Nanobody variants against a Corallococcus DUF6310 domain-containing protein

Target sequence: MDVLVGGVRFDALQVGVRVLWEIKTHRFDTYNDFIRRQEIEKELEQIEREQDAAAACGYGYVIGVSTQAHKDALLRANRFLNVVVTGCKR

Starting nanobody, numbered sequentially rather than by an antibody scheme: QVQLQESGGGLVQAGGSLRLSCAASGSILSFSAMGWYRQAPGKQRELVAVIRLVDTDYADSVKGRFTISRDNAKNTVYLQMDSLRPEDTAVYYCNAYRSGRNSREYWGQGTQVTVSS

Predicted structure:
Amino acid sequence: MDVLVGGVRFDALQVGVRVLWEIKTHRFDTYNDFIRRQEIEKELEQIEREQDAAAACGYGYVIGVSTQAHKDALLRANRFLNVVVTGCKR
Amino acid sequence: QVQLQESGGGLVQAGGSLRLSCAASGSILSFSAMGWYRQAPGKQRELVAVIRLVDTDYADSVKGRFTISRDNAKNTVYLQMDSLRPEDTAVYYCNAYRSGRNSREYWGQGTQVTVSS
Repeated sequence: MDVLVGGVRFDALQVGVRVLWEIKTHRFDTYNDFIRRQEIEKELEQIEREQDAAAACGYGYVIGVSTQAHKDALLRANRFLNVVVTGCKR
Repeated sequence: QVQLQESGGGLVQAGGSLRLSCAASGSILSFSAMGWYRQAPGKQRELVAVIRLVDTDYADSVKGRFTISRDNAKNTVYLQMDSLRPEDTAVYYCNAYRSGRNSREYWGQGTQVTVSS
């Protein structure tokens, strides 16, 4: 069930601790370097907008990814992101 | 503007303990990370501990002796410092970082910790 906060869609809300989640299910580990860079640039733009919306409404913001490679790529671009490997793939 | 106010510093004998507090004027959930840095006279400021929403991390020199924690209801981050050594003497600064299109970093004014032998 999608959650709208500040006009922005999030995948889930962890109600007791006021944390919004964005889940990425891409098979990032199968991408070549060119596609990986394109995906990270696109995701960072989304992440920045979602972080701003969450913060403006007083929520925390966490990103779930399916592989360690995806997490590492996001943290190389911004080491302060809250990224968790969830183990979900598609 | 978010303000960070440190407290809990002071003078303590080697082997003793102190707990530092950093109270924020707004919700700390909005920060991607908060943490503690320290600066001894004549040295560069160094990271001591960081707490994010999903994990924590520590400088090697304090691991096992210091513990960072947070209380979201009080908008406060703590640094429990045990087994203090003279080399832990420094001004300790609270820091907060918010990611976003215009990422922002906030610093407290610092609190002095002095560990006597």

All structures and binding outcomes here are predictions from modeled interfaces, not measurements.

For predicted binding to the target, is the S32L variant an upgrade or a downgrade? A downgrade. Ser32, in the binder's CDR1, rests against target Phe80 and makes a backbone hydrogen bond to target Asn82. Leucine yields no reliable model of the complex, so its contacts are unknown, but it may be too bulky for this spot. The starting design remains the template for further mutations.

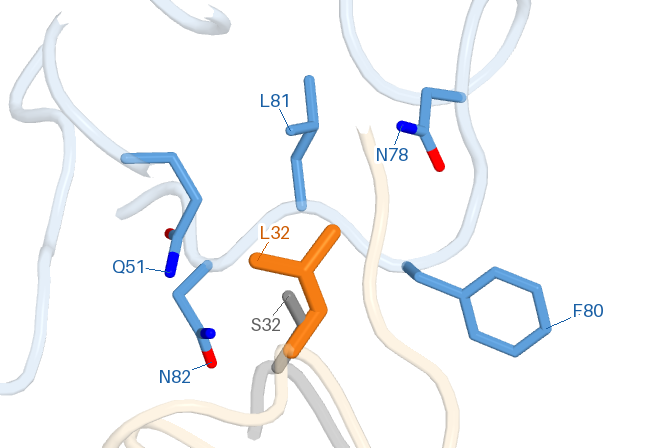
S32L near target Gln51, Phe80 and Asn82, with the old side chain gray, the new one orange and target residues blue. Each close-up shows one of several predicted models, with close polar atoms joined by dashes; the discussion ignores those that don't recur across predictions.

How does L53N/R101N look for predicted binding? Very poor; it deteriorates sharply. Leu53 in CDR2 lies against target Gly60, Val62 and Asn82, with a backbone hydrogen bond to the last, while Arg101 in CDR3 has one to target Asp52. The variant cannot be placed with confidence and is dropped. Polar asparagine may suit the largely nonpolar strand surface badly, but neither mutation is tested alone.

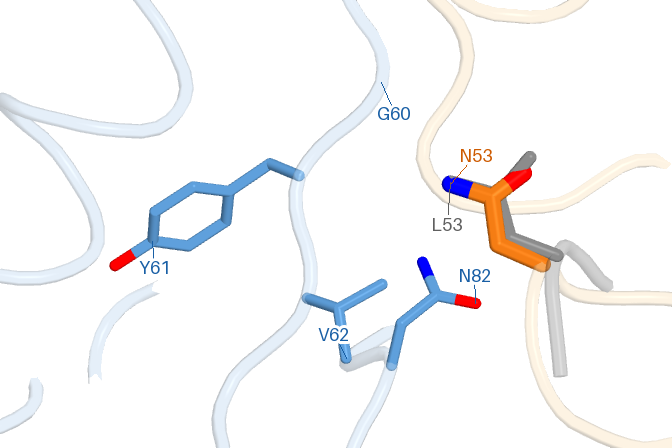
L53N beside target Gly60, Tyr61, Val62 and Asn82.

Does Y97Q sacrifice predicted binding strength? No, strength is roughly preserved. Tyr97 in CDR3 touches target Phe80, as does the glutamine, and binder Ala33 now reaches that ring too. An aromatic side chain seems unnecessary here, but with no gain the template stands.

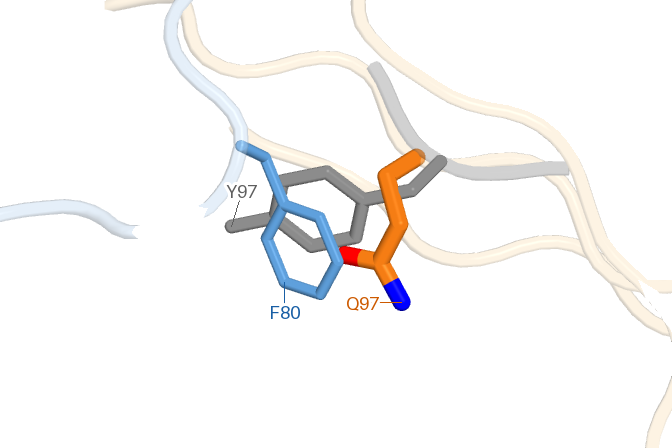
Y97Q beside target Phe80.

Is S30T a predicted upgrade or downgrade? An upgrade. Ser30 in CDR1 contacts Ala55 on the target helix; threonine keeps that contact and adds target Gly58. Binder Leu29 also gains target Tyr59, and binder Ala33 and Val50 meet target Phe80. The extra methyl group probably fills a shallow space and helps seat the loop. This variant becomes the template.

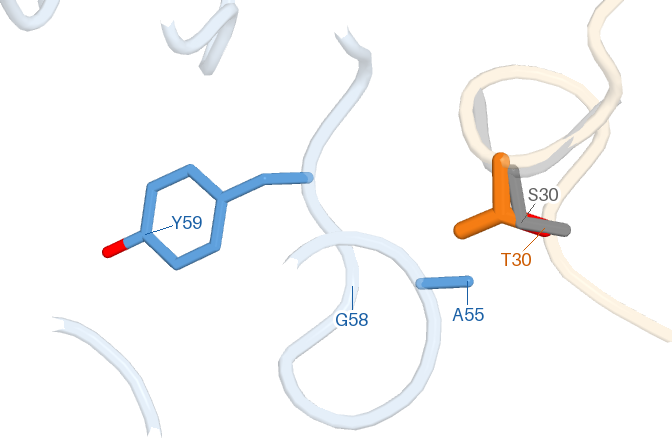
S30T beside target Ala55, Gly58 and Tyr59.

How does L29P/S32G look in the model? Poor; predicted binding deteriorates. In the template's CDR1, Leu29 covers target Arg18, Tyr59 and Gly60, and Ser32 hydrogen-bonds to target Gln51 alongside its earlier contacts. Neither replacement holds a steady contact.

The binder shifts: its Thr30, Arg52 and Leu53 each lose a partner, and new contacts, including a salt bridge from binder Asp55 to target Lys71, do not compensate. Rigid proline or flexible glycine could each disturb the loop, and both are discarded.

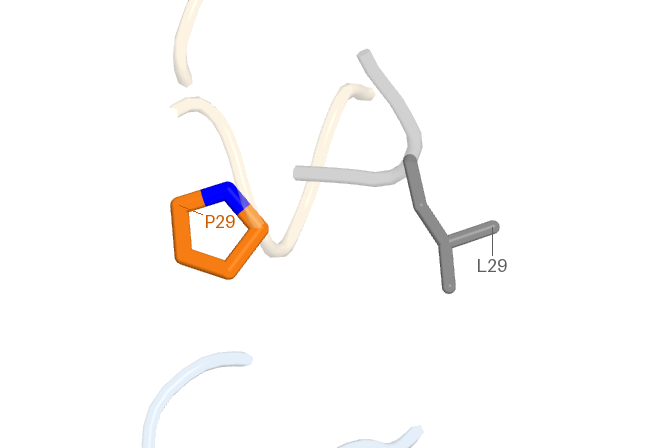
L29P, with the old binder overlaid on the new pose and no target residue near enough to draw.

Does R101L cost predicted binding strength? No, it stays about level. Binder Arg101 sits close to the like charge of target Arg49. Leucine removes that pairing, touches target Glu48 and Arg49, and keeps the backbone hydrogen bond to target Asp52. The apparent relief brings no clear benefit, so the template is unchanged.

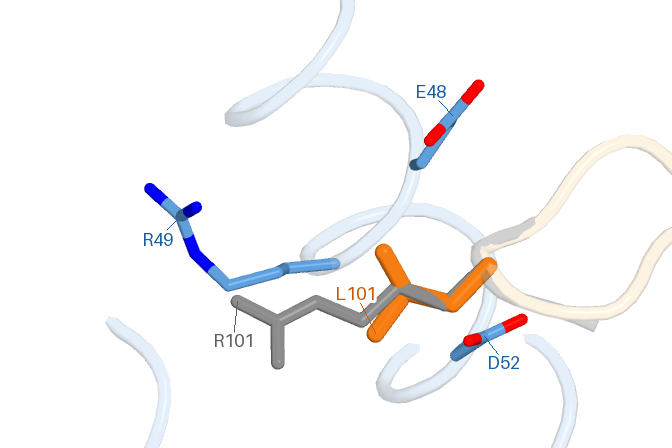
R101L beside target Glu48, Arg49 and Asp52.

Is R98F an upgrade or a downgrade in the model? Neither; a sideways move. Arg98 in CDR3 leans on Gln51 and Ala55 of the target helix, and phenylalanine does the same. The position seems to supply surface contact more than charge. The template keeps arginine.

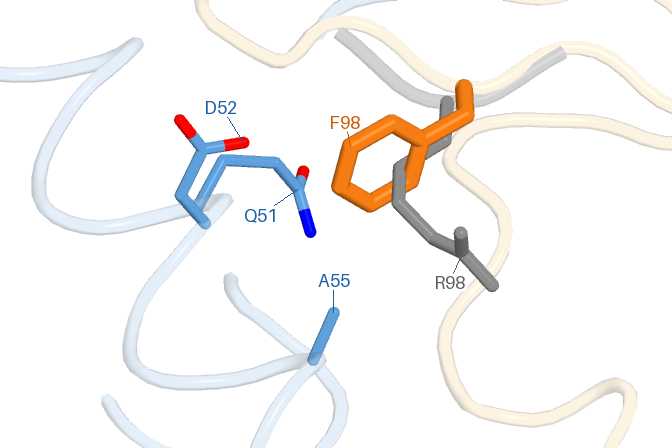
R98F beside target Gln51, Asp52 and Ala55.

How does V54F look for predicted binding? Poor; it weakens. Val54 in CDR2 fits against target Val62, Asn82 and Val84, with a backbone hydrogen bond to Asn82. Phenylalanine keeps both target valines and reaches target Trp21, but loses Asn82.

Binder Ser32 also loses its bond to that residue, and binder Ser99 its bond to target Asn78. The ring probably pushes the binder off the strand, at a cost that new contacts elsewhere cannot repay. Valine stays.

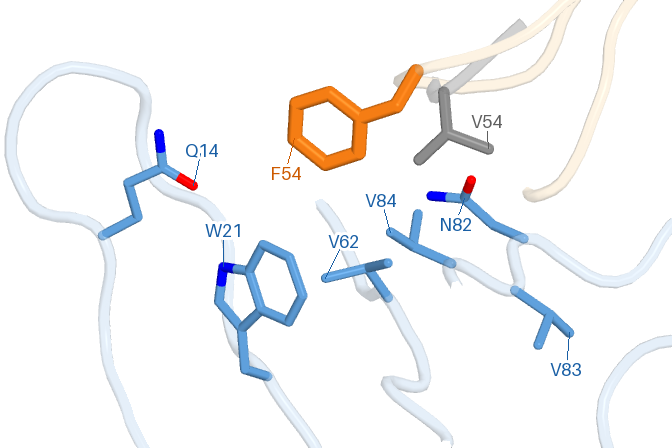
V54F among target Trp21, Val62, Asn82 and Val84.

Does Y97Q sacrifice predicted strength now that the template carries Thr30? No, strength is again about the same. Glutamine still touches target Phe80, although binder Val50 loses that ring and binder Ser99 loses its hydrogen bond to target Asn78. Those contacts appear dispensable here, and the template retains tyrosine.

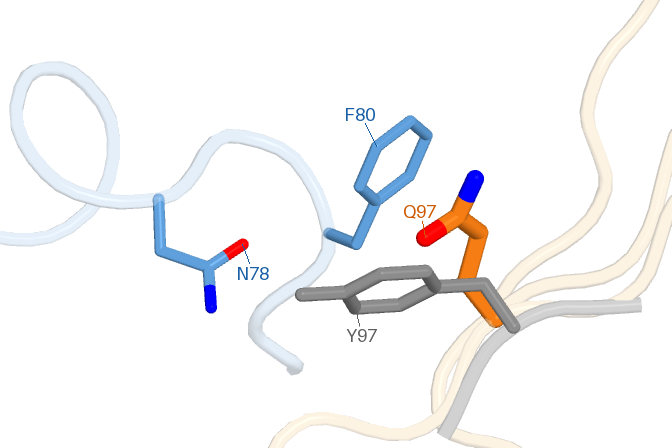
Y97Q beside target Asn78 and Phe80.

For predicted binding, is S32W an upgrade or a downgrade? A large downgrade. Binder Ser32 nestles among target Gln51, Phe80 and Asn82, and tryptophan leaves no trustworthy pose. Taken with the leucine result, this suggests a tight site suited to a small polar side chain. Serine stays.

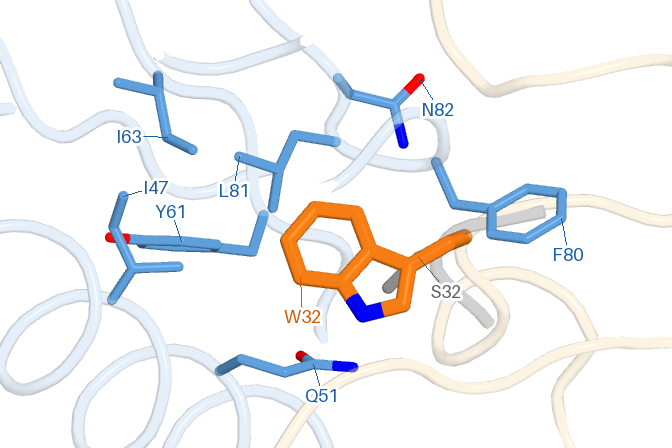
S32W near target Ile47, Gln51, Phe80 and Asn82.

How does T30S/S32V look for predicted binding? Very poor; it falls steeply. The pair removes the binder methyl group associated with the contact to target Gly58 and puts a branched, nonpolar residue beside target Gln51. No dependable pose emerges. Since the starting design tolerates Ser30, valine is the likelier cause, though it is not isolated. Neither mutation is kept.

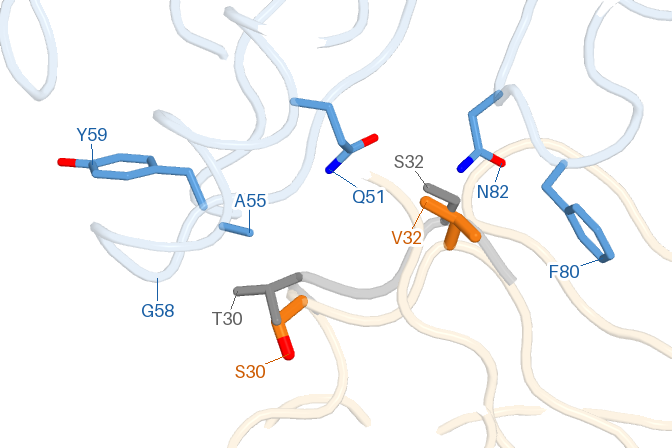
T30S/S32V near target Gln51, Ala55, Gly58, Phe80 and Asn82.

Does R52L sacrifice predicted binding strength? No, strength improves. Arg52 in CDR2 touches target Phe80 and hydrogen-bonds to the backbone of target Arg79. Leucine gives up that bond but contacts both Phe80 and Asn82 of the target. Binder Asp57 gains a salt bridge to target Arg79, and binder Tyr97 replaces Ser99 as the hydrogen-bond partner of target Asn78.

Leucine plausibly suits the aromatic ring, while removing a positive charge may let the salt bridge form. This is the new template.

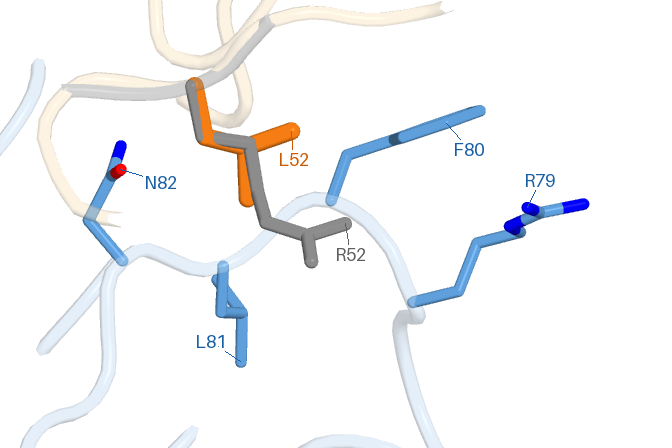
R52L beside target Arg79, Phe80, Leu81 and Asn82.

Is L29I a predicted upgrade or downgrade? Neither; a sideways move. Binder Leu29 touches target Arg18, Tyr59 and Gly60, whereas isoleucine touches target Val19 instead. Either hydrophobic shape seems able to find a resting place, and leucine remains.

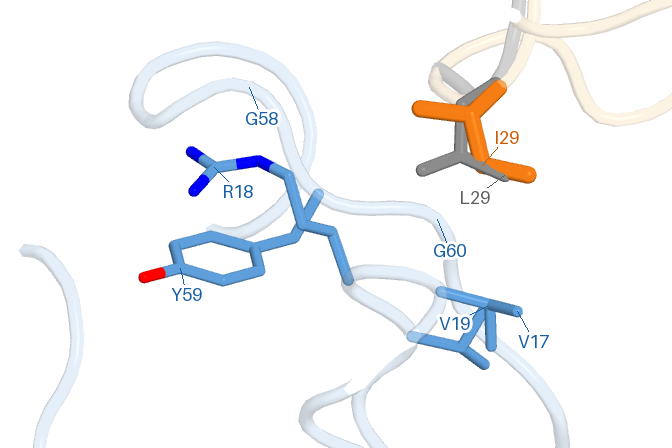
L29I near target Arg18, Val19, Tyr59 and Gly60.

How does L29T/T30A look for predicted binding? Poor; it declines. Threonine at binder position 29 only grazes the surface that leucine covered. Ala30 still contacts target Ala55 and Gly58, but binder Tyr97 loses its bond to target Asn78. Thinner CDR1 packing is a reasonable explanation, though the two effects cannot be separated. The template stands.

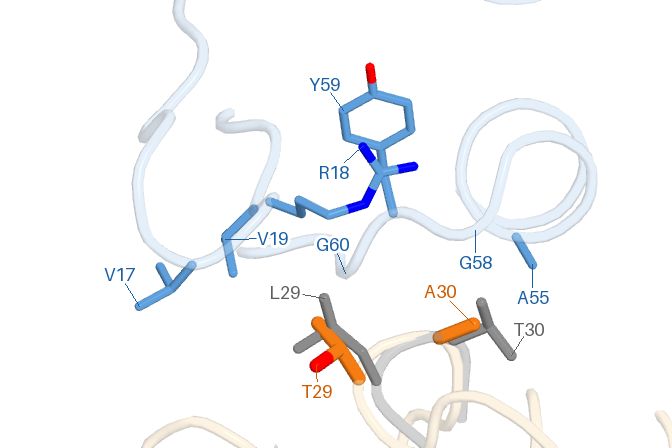
L29T/T30A near target Arg18, Ala55, Gly58, Tyr59 and Gly60.

Does R101L sacrifice predicted strength in the template with Leu52? No, strength is essentially preserved. Here arginine and leucine alike touch target Glu48 and Arg49 and make the backbone hydrogen bond to target Asp52. That bond may matter more than the side chain's identity. Arginine is retained.

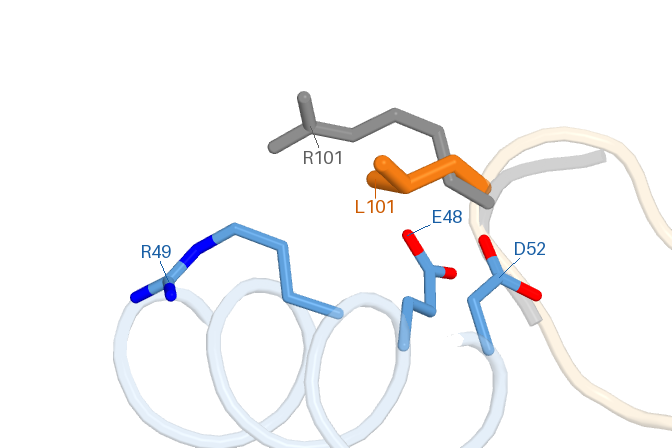
R101L beside target Glu48, Arg49 and Asp52.

Is D57Y a predicted upgrade or downgrade? Neither; binding holds about steady. Asp57 in CDR2 forms the salt bridge to target Arg79, while tyrosine merely brushes target Leu75 and Arg79. Losing the bridge costs little, which suggests it is not the main source of the R52L gain. The template keeps aspartate.

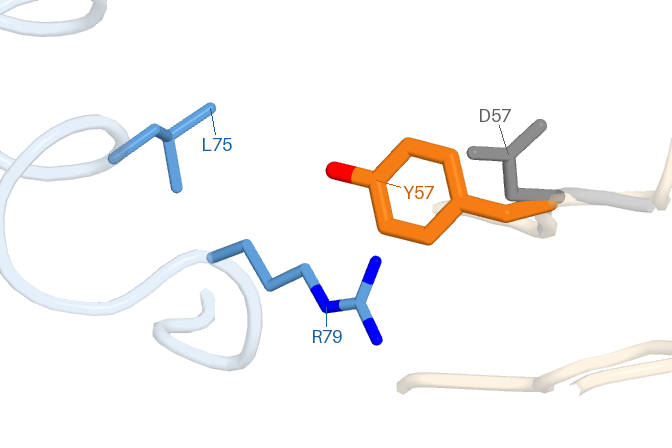
D57Y beside target Leu75 and Arg79.

How does A33F look for predicted binding? Very poor; it deteriorates badly. Ala33 in CDR1 sits against target Phe80, and with phenylalanine the complex cannot be modeled convincingly. A second ring probably takes up space that the target's own ring needs. Alanine stays.

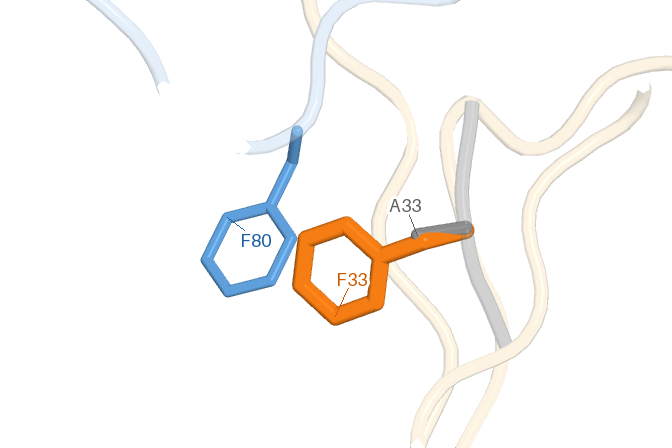
A33F beside target Phe80.

Does L53I/S99A sacrifice predicted binding strength? No, strength improves. Ile53 in CDR2 keeps leucine's contacts with target Gly60, Val62 and Asn82, including the backbone hydrogen bond. Ala99 in CDR3, like serine, only skims target Glu48, Gln51, Asn78 and Leu81, and now Ile47 as well. These near-identical contacts do not explain the gain, and neither mutation can be credited alone. Both are carried forward.

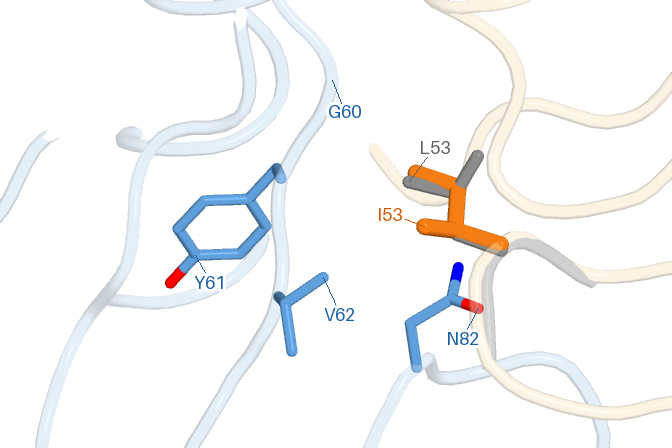
L53I beside target Gly60, Tyr61, Val62 and Asn82.

The best design overall is thus S30T/R52L/L53I/S99A. It is predicted to bind far better than the starting nanobody, although its modeled interface is only moderately confident.

Final sequence: QVQLQESGGGLVQAGGSLRLSCAASGSILTFSAMGWYRQAPGKQRELVAVILIVDTDYADSVKGRFTISRDNAKNTVYLQMDSLRPEDTAVYYCNAYRAGRNSREYWGQGTQVTVSS

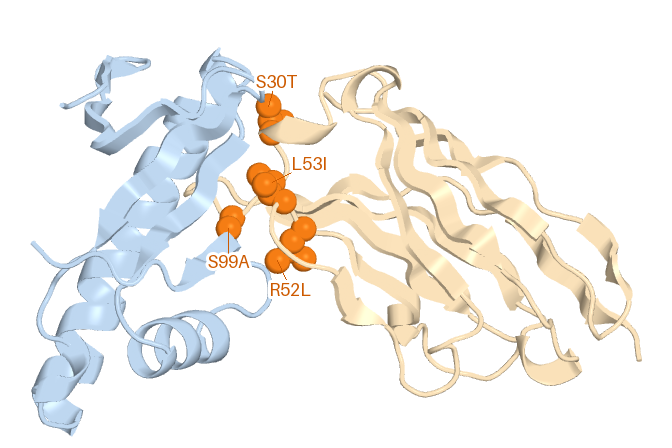
The final complex, with the target pale blue, the binder pale orange and side chains that differ from the start as orange spheres.

The predictions favor a close fit around target Phe80 and Asn82, with CDR1 and CDR2 carrying much of the interface. Binder Ala33, Val50, Leu52 and Tyr97 surround the ring, and leucine is preferred to arginine at position 52. Binder Ser32, Ile53 and Val54 make backbone hydrogen bonds to target Asn82. Position 32 appears to need a small polar side chain that can also reach target Gln51, while 53 and 54 suit aliphatic residues lying against the target strands.

At binder position 30 the models prefer threonine to serine beside target Ala55 and Gly58, and position 29 accepts leucine or isoleucine. Binder positions 57, 97, 98 and 101 tolerate the substitutions tried without improving, and alanine at 99 is supported only together with Ile53.

What the predictions most clearly disfavor is added bulk at binder positions 32, 33 and 54. Paired mutations also caution, less firmly, against asparagine at 53 and against stripping down the CDR1 side chains at 29, 30 and 32.